# A nanobody on the strands of a bacterial single-stranded DNA-binding protein

An asparagine sits amid the strands that form this site on a bacterial single-stranded DNA-binding protein, offering its polar amide among aromatic, aliphatic and acidic neighbours. The binder is a nanobody (VHH).

Target sequence: MNSVSLTGYLVANIESTEKGFVNFLLIAPRSASPGGTPRTDAIPCSCSGSEAAFAKAYLKKGSNIKVTGSIRVYGKEWCVNVNKISIGT

Starting nanobody: EVQLVESGGGVVQPGGSLRLSCVASRIPYGLYYMAWYRQTPGNQRDWLATIFFLSRTNYADSVKGRFTVSRDNAKNTVYLQMNSLRPEDTALYYCRDKIDDYWGQGTLVTVSS

In silico complex, binder last:
Amino acid sequence: MNSVSLTGYLVANIESTEKGFVNFLLIAPRSASPGGTPRTDAIPCSCSGSEAAFAKAYLKKGSNIKVTGSIRVYGKEWCVNVNKISIGT
Amino acid sequence: EVQLVESGGGVVQPGGSLRLSCVASRIPYGLYYMAWYRQTPGNQRDWLATIFFLSRTNYADSVKGRFTVSRDNAKNTVYLQMNSLRPEDTALYYCRDKIDDYWGQGTLVTVSS
């Protein structure tokens, strides 16, 4: 099984790439470590088609969202290949 | 703290080429959303190119086909290869971290016969 579900927020506005993908960083909070600074993970996410259109139309810097998808690896890089975006309430 | 340092600008003939470099230090999220801009006197900065993770890119129509943005994560460096340069490409060129909105100092490119 290759399945990912994450919640977090965007740190930049949505831009399309030349190949029709929408790429964004999802900042996912971690649990705070004992005595430490709250930590986050910067999760590279990518989508195309209808999810890319949704992201361009509705998402902006600061949007709080849930994504579901799968991990894809491209040589030394990886991303979440997003198949569903939900805006948080 | 965060520093972006552009280099590689200079004087070049029309039709010539230059490669600009932007060396980044202490970037919190890495080189995920880096961009190049340029500015002429009396004007706002114009966006030219963006590079995302997975080396995905986007270009302004005015430079598409002539300029290529690339990245070397090991050197914390973003490049702008500029080919077929024209006099209207004369400007101060900046790199930008689009996540934290940091800018470099700029590097001057002059295209003149």

Every structure here is predicted, and every binding outcome is computed from those structures rather than measured. Numbering runs sequentially along each chain, without an antibody scheme.

The asparagine is the target's Asn23. The nanobody's CDR2 lies across it, CDR1 meets the region around target Leu25, and CDR3 reaches target Val11 and Glu15. Each step mutates the reference, meaning the best design so far, and is compared with it.

## CDR2 around the target's Asn23 and Glu77

In step 1, the F53R variant is predicted to underperform the reference. Phe53 of CDR2 rests against the target's Asn23, Phe24, Leu25, Pro44 and Cys45, and its backbone hydrogen-bonds to Asn23. With arginine, the binder cannot be placed reliably. A flexible, charged chain probably suits this largely nonpolar patch poorly, and Phe53 stays.

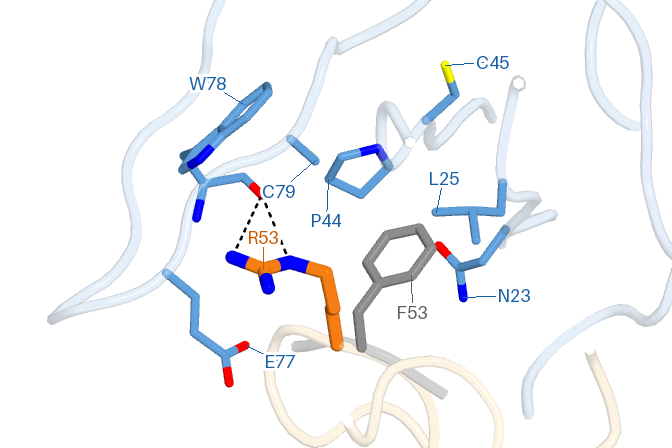
F53R near target Asn23, Leu25 and Pro44, with the old side chain gray, the new one orange and target residues blue. Each close-up shows one of several predicted models, with close polar atoms joined by dashes; the text goes by what most predictions agree on, which may be fewer bonds.

Step 2 tries L54N/S55G, and its computed binding is judged worse. In CDR2, Leu54 nestles against target Tyr74, Glu77 and Cys79, with a backbone hydrogen bond to Glu77, while Ser55 only grazes Glu77. The variant has no dependable binding arrangement. Lost hydrophobic packing or a looser loop could be responsible, and both mutations are dropped.

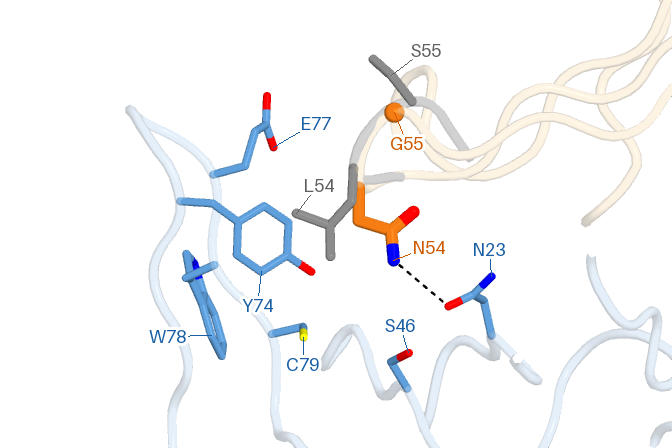
L54N/S55G near target Tyr74, Glu77 and Cys79.

L54G, in step 3, is likely detrimental to predicted binding. Again the model finds no convincing placement, this time with only Leu54 changed. Glycine removes the side chain that covers target Tyr74 and Cys79 and frees the backbone, and either effect could unsettle the loop. The leucine is retained.

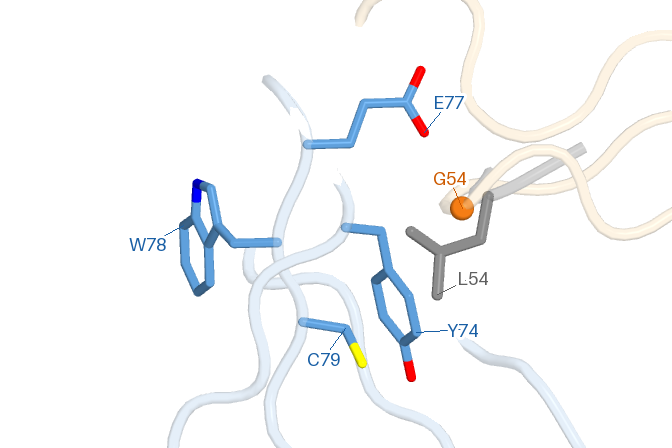
L54G beside target Tyr74, Glu77, Trp78 and Cys79.

In step 4, Y32V/L54R is expected to bind less well than the reference. The pair replaces both Leu54 and CDR1's Tyr32, which leans on target Leu25, and leaves the complex uncertain. Arginine might seem a natural partner for target Glu77, but nothing here supports that pairing. The mutations cannot be judged separately, and neither is kept.

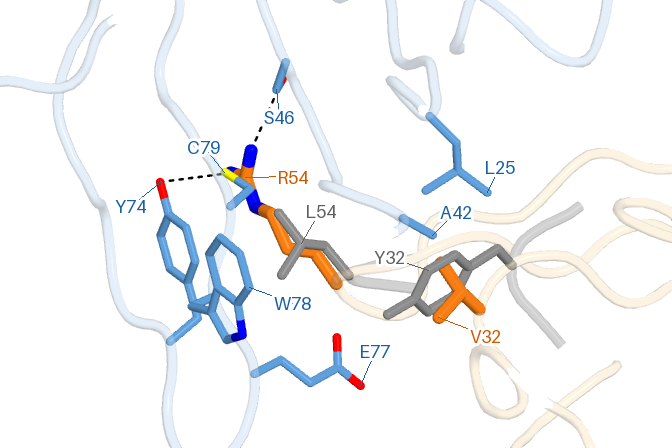
Y32V/L54R with target Leu25, Tyr74 and Glu77.

Step 5 tests F53H, whose predicted binding comes out equivalent. Histidine keeps the backbone hydrogen bond to target Asn23 and the packing against Asn23 and Pro44. It gives up target Phe24 and Leu25 but hydrogen-bonds to the backbone of Cys45. A flat ring seems to fit here even when polar. With no gain, Phe53 remains.

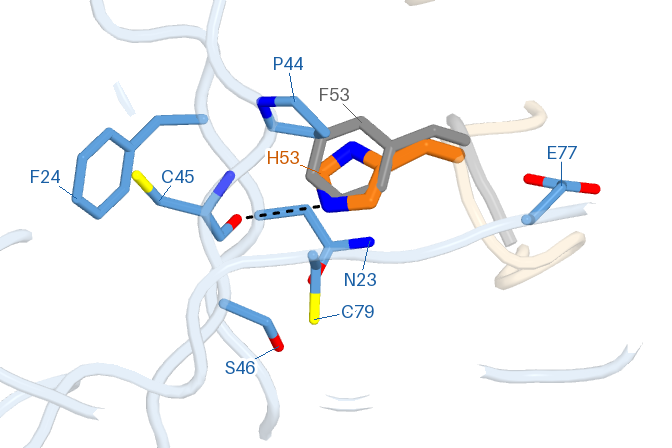
F53H among target Asn23, Phe24, Pro44 and Cys45.

R56Y, in step 6, is likely neutral for modelled binding. Arg56 of CDR2 lies along target Thr17 and Phe21 and hydrogen-bonds to Asn23 and Ser46. Tyrosine preserves only the packing. Nearby, binder Phe53 loses its bond to target Asn23, while binder Asn58 gains one to the backbone of target Glu18. Such exchanges may roughly cancel, and Arg56 stays.

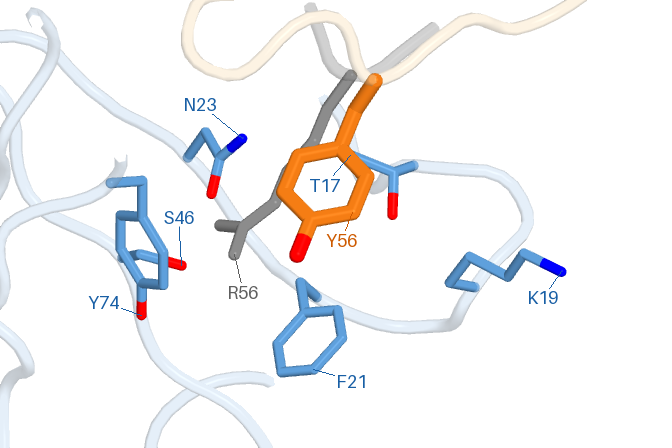
R56Y near target Thr17, Phe21, Asn23 and Ser46.

## The Leu25 patch and the Glu18 edge of the target

In step 7, the Y29F variant is predicted to outperform the reference. Tyr29 of CDR1 touches target Leu25, Ile27 and Ala42, yet phenylalanine makes no lasting contact. Instead, binder Leu31 settles onto target Leu25 and Pro44. Binder Tyr32 leaves Leu25, and framework Arg71 loses its salt bridge to target Glu77. Removing the hydroxyl apparently lets CDR1 rearrange and present a better-fitting hydrophobic group. Y29F enters the reference.

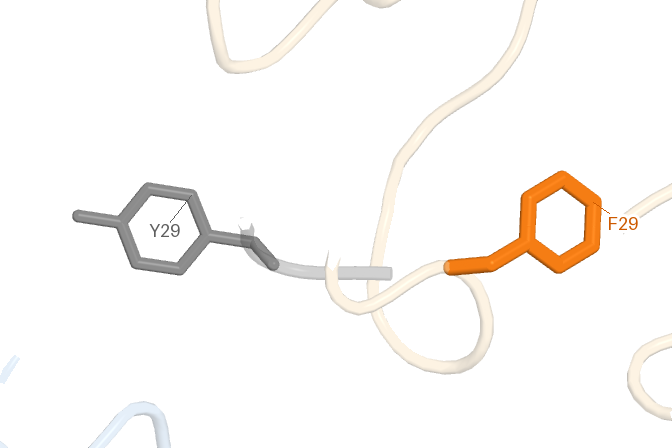
Y29F, with the old binder laid onto the new pose and no target residue close enough to be drawn.

Step 8 introduces T57W, and its computed binding is judged worse. Thr57 of CDR2 shares a backbone-to-backbone hydrogen bond with target Glu18. Tryptophan keeps it and adds packing against Glu18, but binder Tyr59 loses its own contact there. The two large rings may compete for space, so the added bulk need not help. Thr57 is kept.

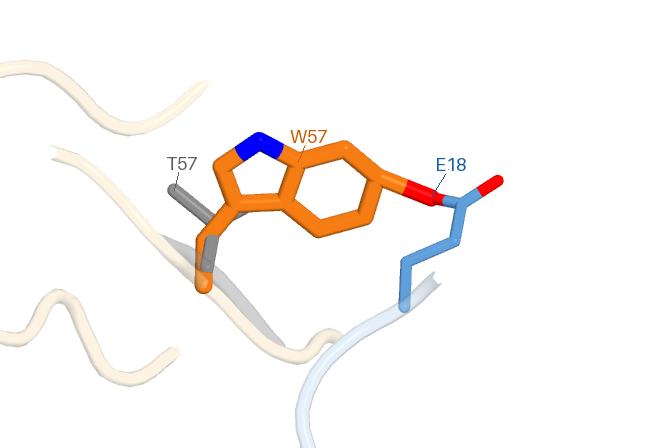
T57W beside target Glu18.

Y32L, in step 9, is likely very detrimental to predicted binding. Tyr32 now has no persistent target contact, and leucine merely brushes target Leu25 and Ala42. However, binder Leu31 loses target Leu25 and Pro44, while Phe29 moves onto target Asp41 and Ala42. This suggests that Tyr32 supports the shape of CDR1, and it stays.

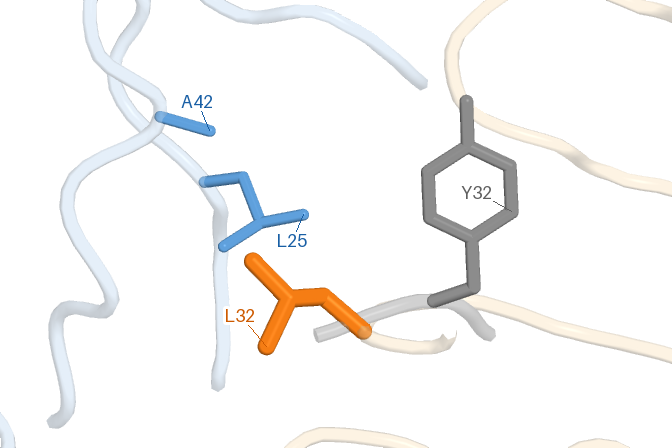
Y32L near target Leu25 and Ala42.

In step 10, the L31M variant falls short of the reference in predicted binding. Methionine still reaches target Leu25 but no longer Pro44. Both side chains are hydrophobic, so shape probably matters, with branched leucine spanning the patch better than a slender, flexible chain. Leu31 is retained.

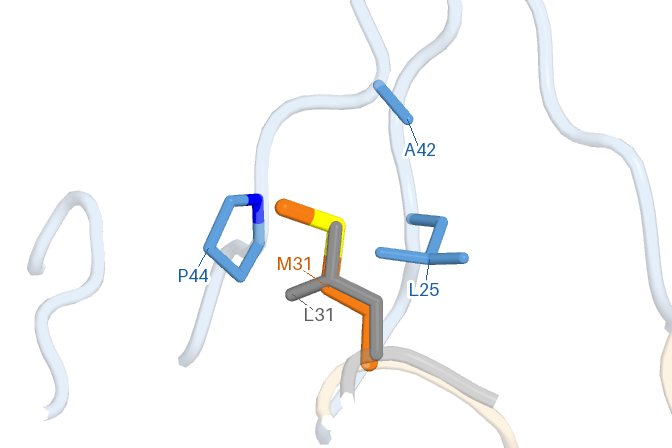
L31M with target Leu25, Ala42 and Pro44.

Step 11 brings Y59Q, whose computed binding is judged better. Tyr59 of CDR2 lies against target Glu18, whereas glutamine hardly reaches it. A smaller polar group may sit more comfortably beside this acidic residue, although the contacts alone do not explain the gain. Y59Q joins Y29F in the reference.

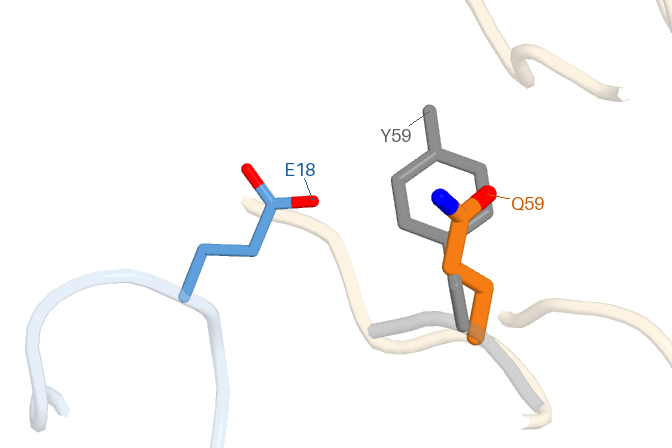
Y59Q beside target Glu18.

## CDR2 along the target's strands

L54H/T57H, in step 12, is likely to weaken predicted binding greatly. In the reference, Leu54 holds its place by target Tyr74, Glu77 and Cys79, and Thr57 has a further hydrogen bond to target Glu18 besides the backbone one. The double histidine variant yields no trustworthy placement. Step 3 makes losing Leu54 a plausible cause, but this pair cannot establish that, and it is discarded.

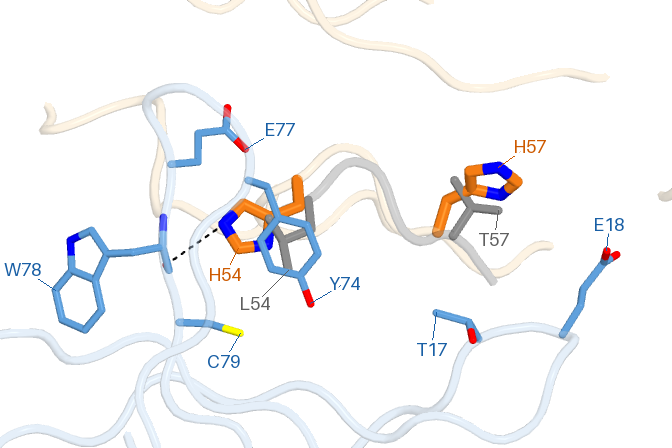
L54H/T57H near target Glu18, Tyr74 and Glu77.

In step 13, T57W returns, and its predicted binding parallels the reference. The backbone bond to target Glu18 survives, though threonine's additional bond goes. Binder Asn58 exchanges a hydrogen bond to target Glu15 for packing against Thr17. The difference from step 8 may arise because Gln59 leaves more room than Tyr59 did. Thr57 remains.

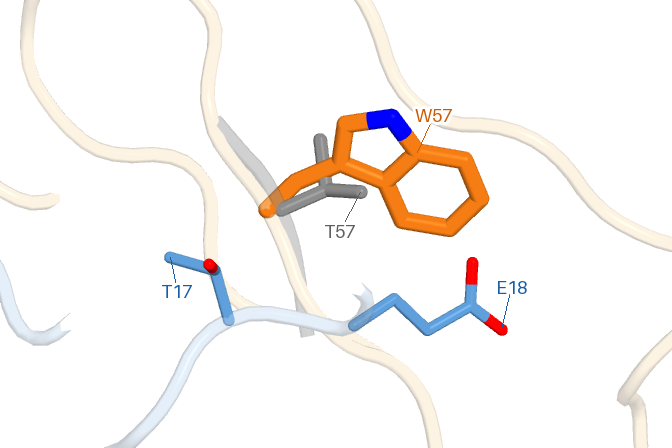
T57W beside target Thr17 and Glu18.

Step 14 combines L31I/F53I, and its computed binding is judged far worse. Ile31 fails to hold target Leu25 and Pro44. Ile53 still meets target Asn23 and Pro44, but loses Phe24, Leu25, Cys45 and the backbone bond to Asn23. The binder also sits differently, with Thr50 leaving target Glu15. Isoleucine branches close to the backbone and may fit either position badly. Neither mutation is carried forward.

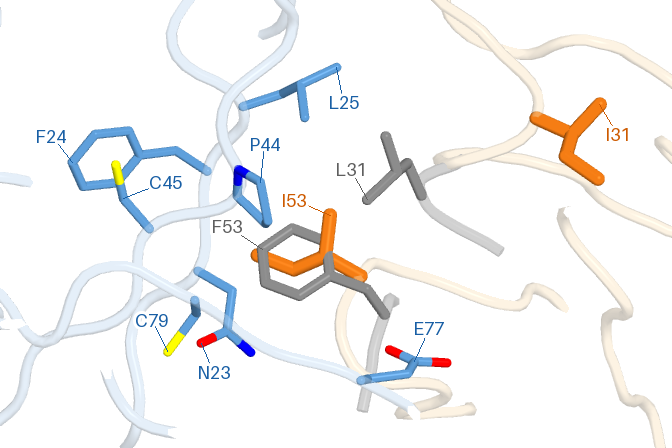
L31I/F53I with target Asn23, Leu25 and Pro44.

F52I/T57S, in step 15, is likely beneficial for predicted binding. In CDR2, Ile52 covers the same target residues as phenylalanine: Glu15, Thr17 and Asn23. Ser57 retains only the backbone bond to target Glu18. Binder Tyr33 gains target Glu15 and loses Phe24, while Thr50 releases Glu15. Smaller side chains may let the loop seat more easily, but neither mutation can take the credit alone. Both enter the reference.

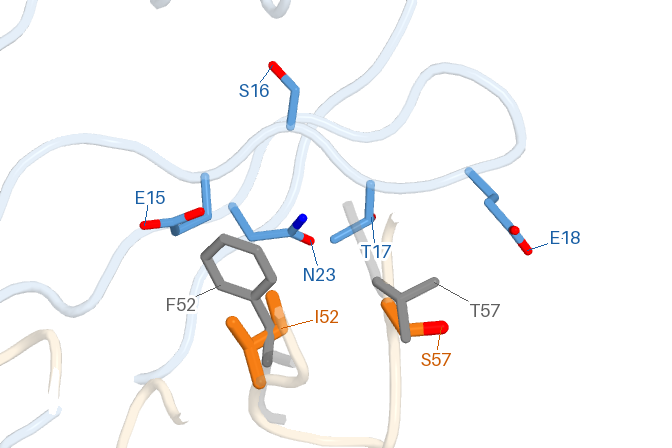
F52I/T57S along target Glu15, Thr17, Glu18 and Asn23.

## CDR1 around the target's Leu25

In step 16, Y32L is tried on this reference and is predicted to underperform it by a wide margin. Unlike the tyrosine, Leu32 presses against target Leu25, and binder Arg71 regains its salt bridge to target Glu77. Yet Leu31 again loses target Leu25 and Pro44, and Tyr33's hydrogen bond moves from the backbone of target Leu25 to that of Asn23. The new contacts seem a poor trade for the previous loop arrangement, so Tyr32 stays.

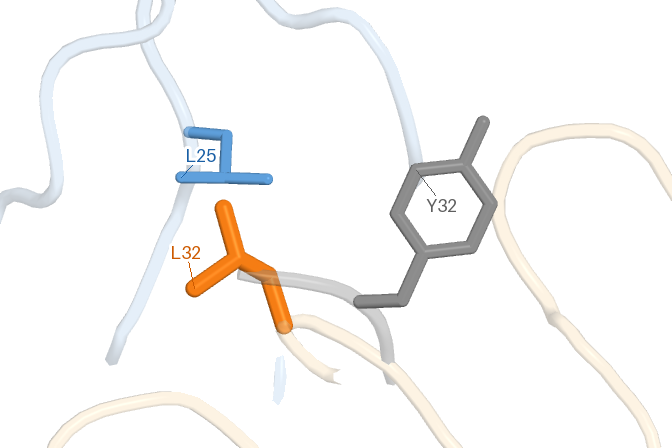
Y32L beside target Leu25.

Step 17 pairs Y32L/S57W, and its computed binding is judged worse. Leu32 again meets target Leu25, with the same loss of Leu31's packing and the same switch by Tyr33. Trp57 only skims target Thr17 and Glu18, lacking serine's backbone bond. The drop is smaller than with Y32L alone, which these contacts do not explain. The reference is unchanged.

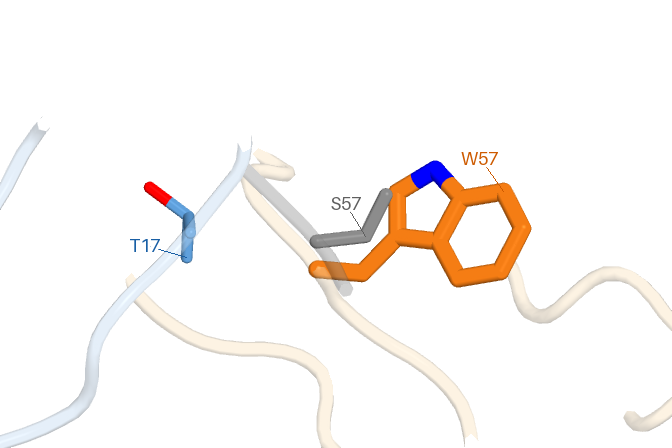
S57W beside target Thr17.

Y33L/S57W, in step 18, is likely very detrimental to modelled binding. Tyr33 of CDR1 spans target Ala12, Glu15 and Leu25 and hydrogen-bonds to the Leu25 backbone. Leucine, shorter and without a hydroxyl, reaches only Glu15. Trp57 again lacks the backbone bond to target Glu18, and Leu31 leaves its patch as Tyr32 takes up target Leu25. Either mutation could contribute, and both are dropped.

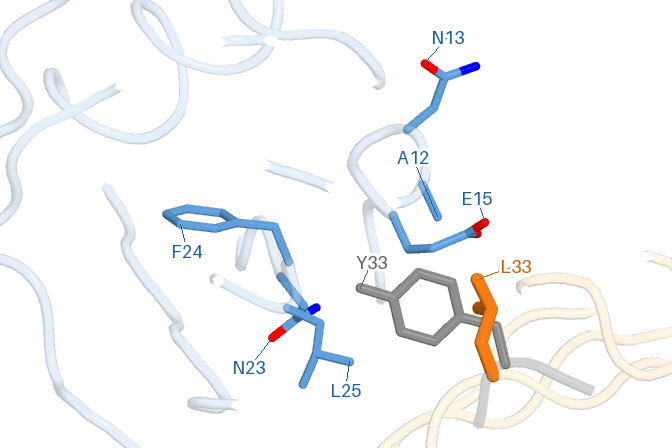
Y33L near target Ala12, Glu15 and Leu25.

In step 19, the Y33L/N58H variant's predicted binding falls far below the reference's. Where Asn58 of CDR2 only grazes target Ser16 and Thr17, histidine hydrogen-bonds to Glu15 and rests against Thr17. But Leu33 again keeps only target Glu15, Leu31 loses its packing, and Ser57 loses its bond to target Glu18. Y33L is the likely common cause in this step and the previous one, though it is never tested alone. The pair is not kept.

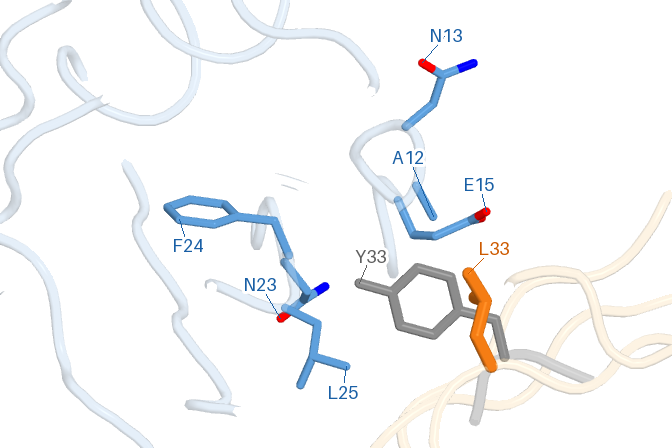
Y33L with target Ala12, Glu15, Asn23 and Leu25.

## The interface as a whole

The best design is the reference from step 15, Y29F/F52I/T57S/Y59Q. It is predicted to bind far better than the starting nanobody, and its interface is modelled with confidence.

Final nanobody: EVQLVESGGGVVQPGGSLRLSCVASRIPFGLYYMAWYRQTPGNQRDWLATIIFLSRSNQADSVKGRFTVSRDNAKNTVYLQMNSLRPEDTALYYCRDKIDDYWGQGTLVTVSS

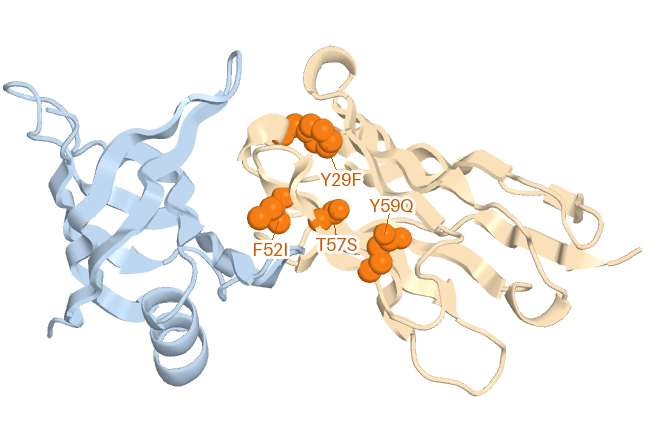
The final complex, with the target pale blue, the binder pale orange and side chains that differ from the start as orange spheres.

The predictions favor hydrophobic cover for the target's Leu25 and Pro44, supplied by binder Leu31 and a flat ring at position 53, where phenylalanine and histidine perform similarly. Binder Leu54 suits the surface by target Tyr74 and Cys79, and Tyr33 offers both the reach and the hydroxyl to link target Ala12, Glu15 and the Leu25 backbone. Phe29 and Tyr32 appear to help indirectly, by positioning Leu31.

Along target Glu15 to Glu18, the predictions favor modest side chains: Ile52 together with Ser57, whose backbone bonds to Glu18, and polar Gln59. Binder position 56 accepts arginine or tyrosine against target Thr17 and Phe21. In CDR3, Lys98 forms a salt bridge with target Glu15 and Ile99 covers Val11, though neither is tested by mutation.

The predictions argue against arginine at binder position 53, methionine at 31, leucine at 32 and, less directly, leucine at 33. Every variant lacking Leu54 fares worse, and tryptophan at 57 never improves on the reference. Above all, they disfavor new contacts that come at the cost of Leu31's place on the target's Leu25 and Pro44.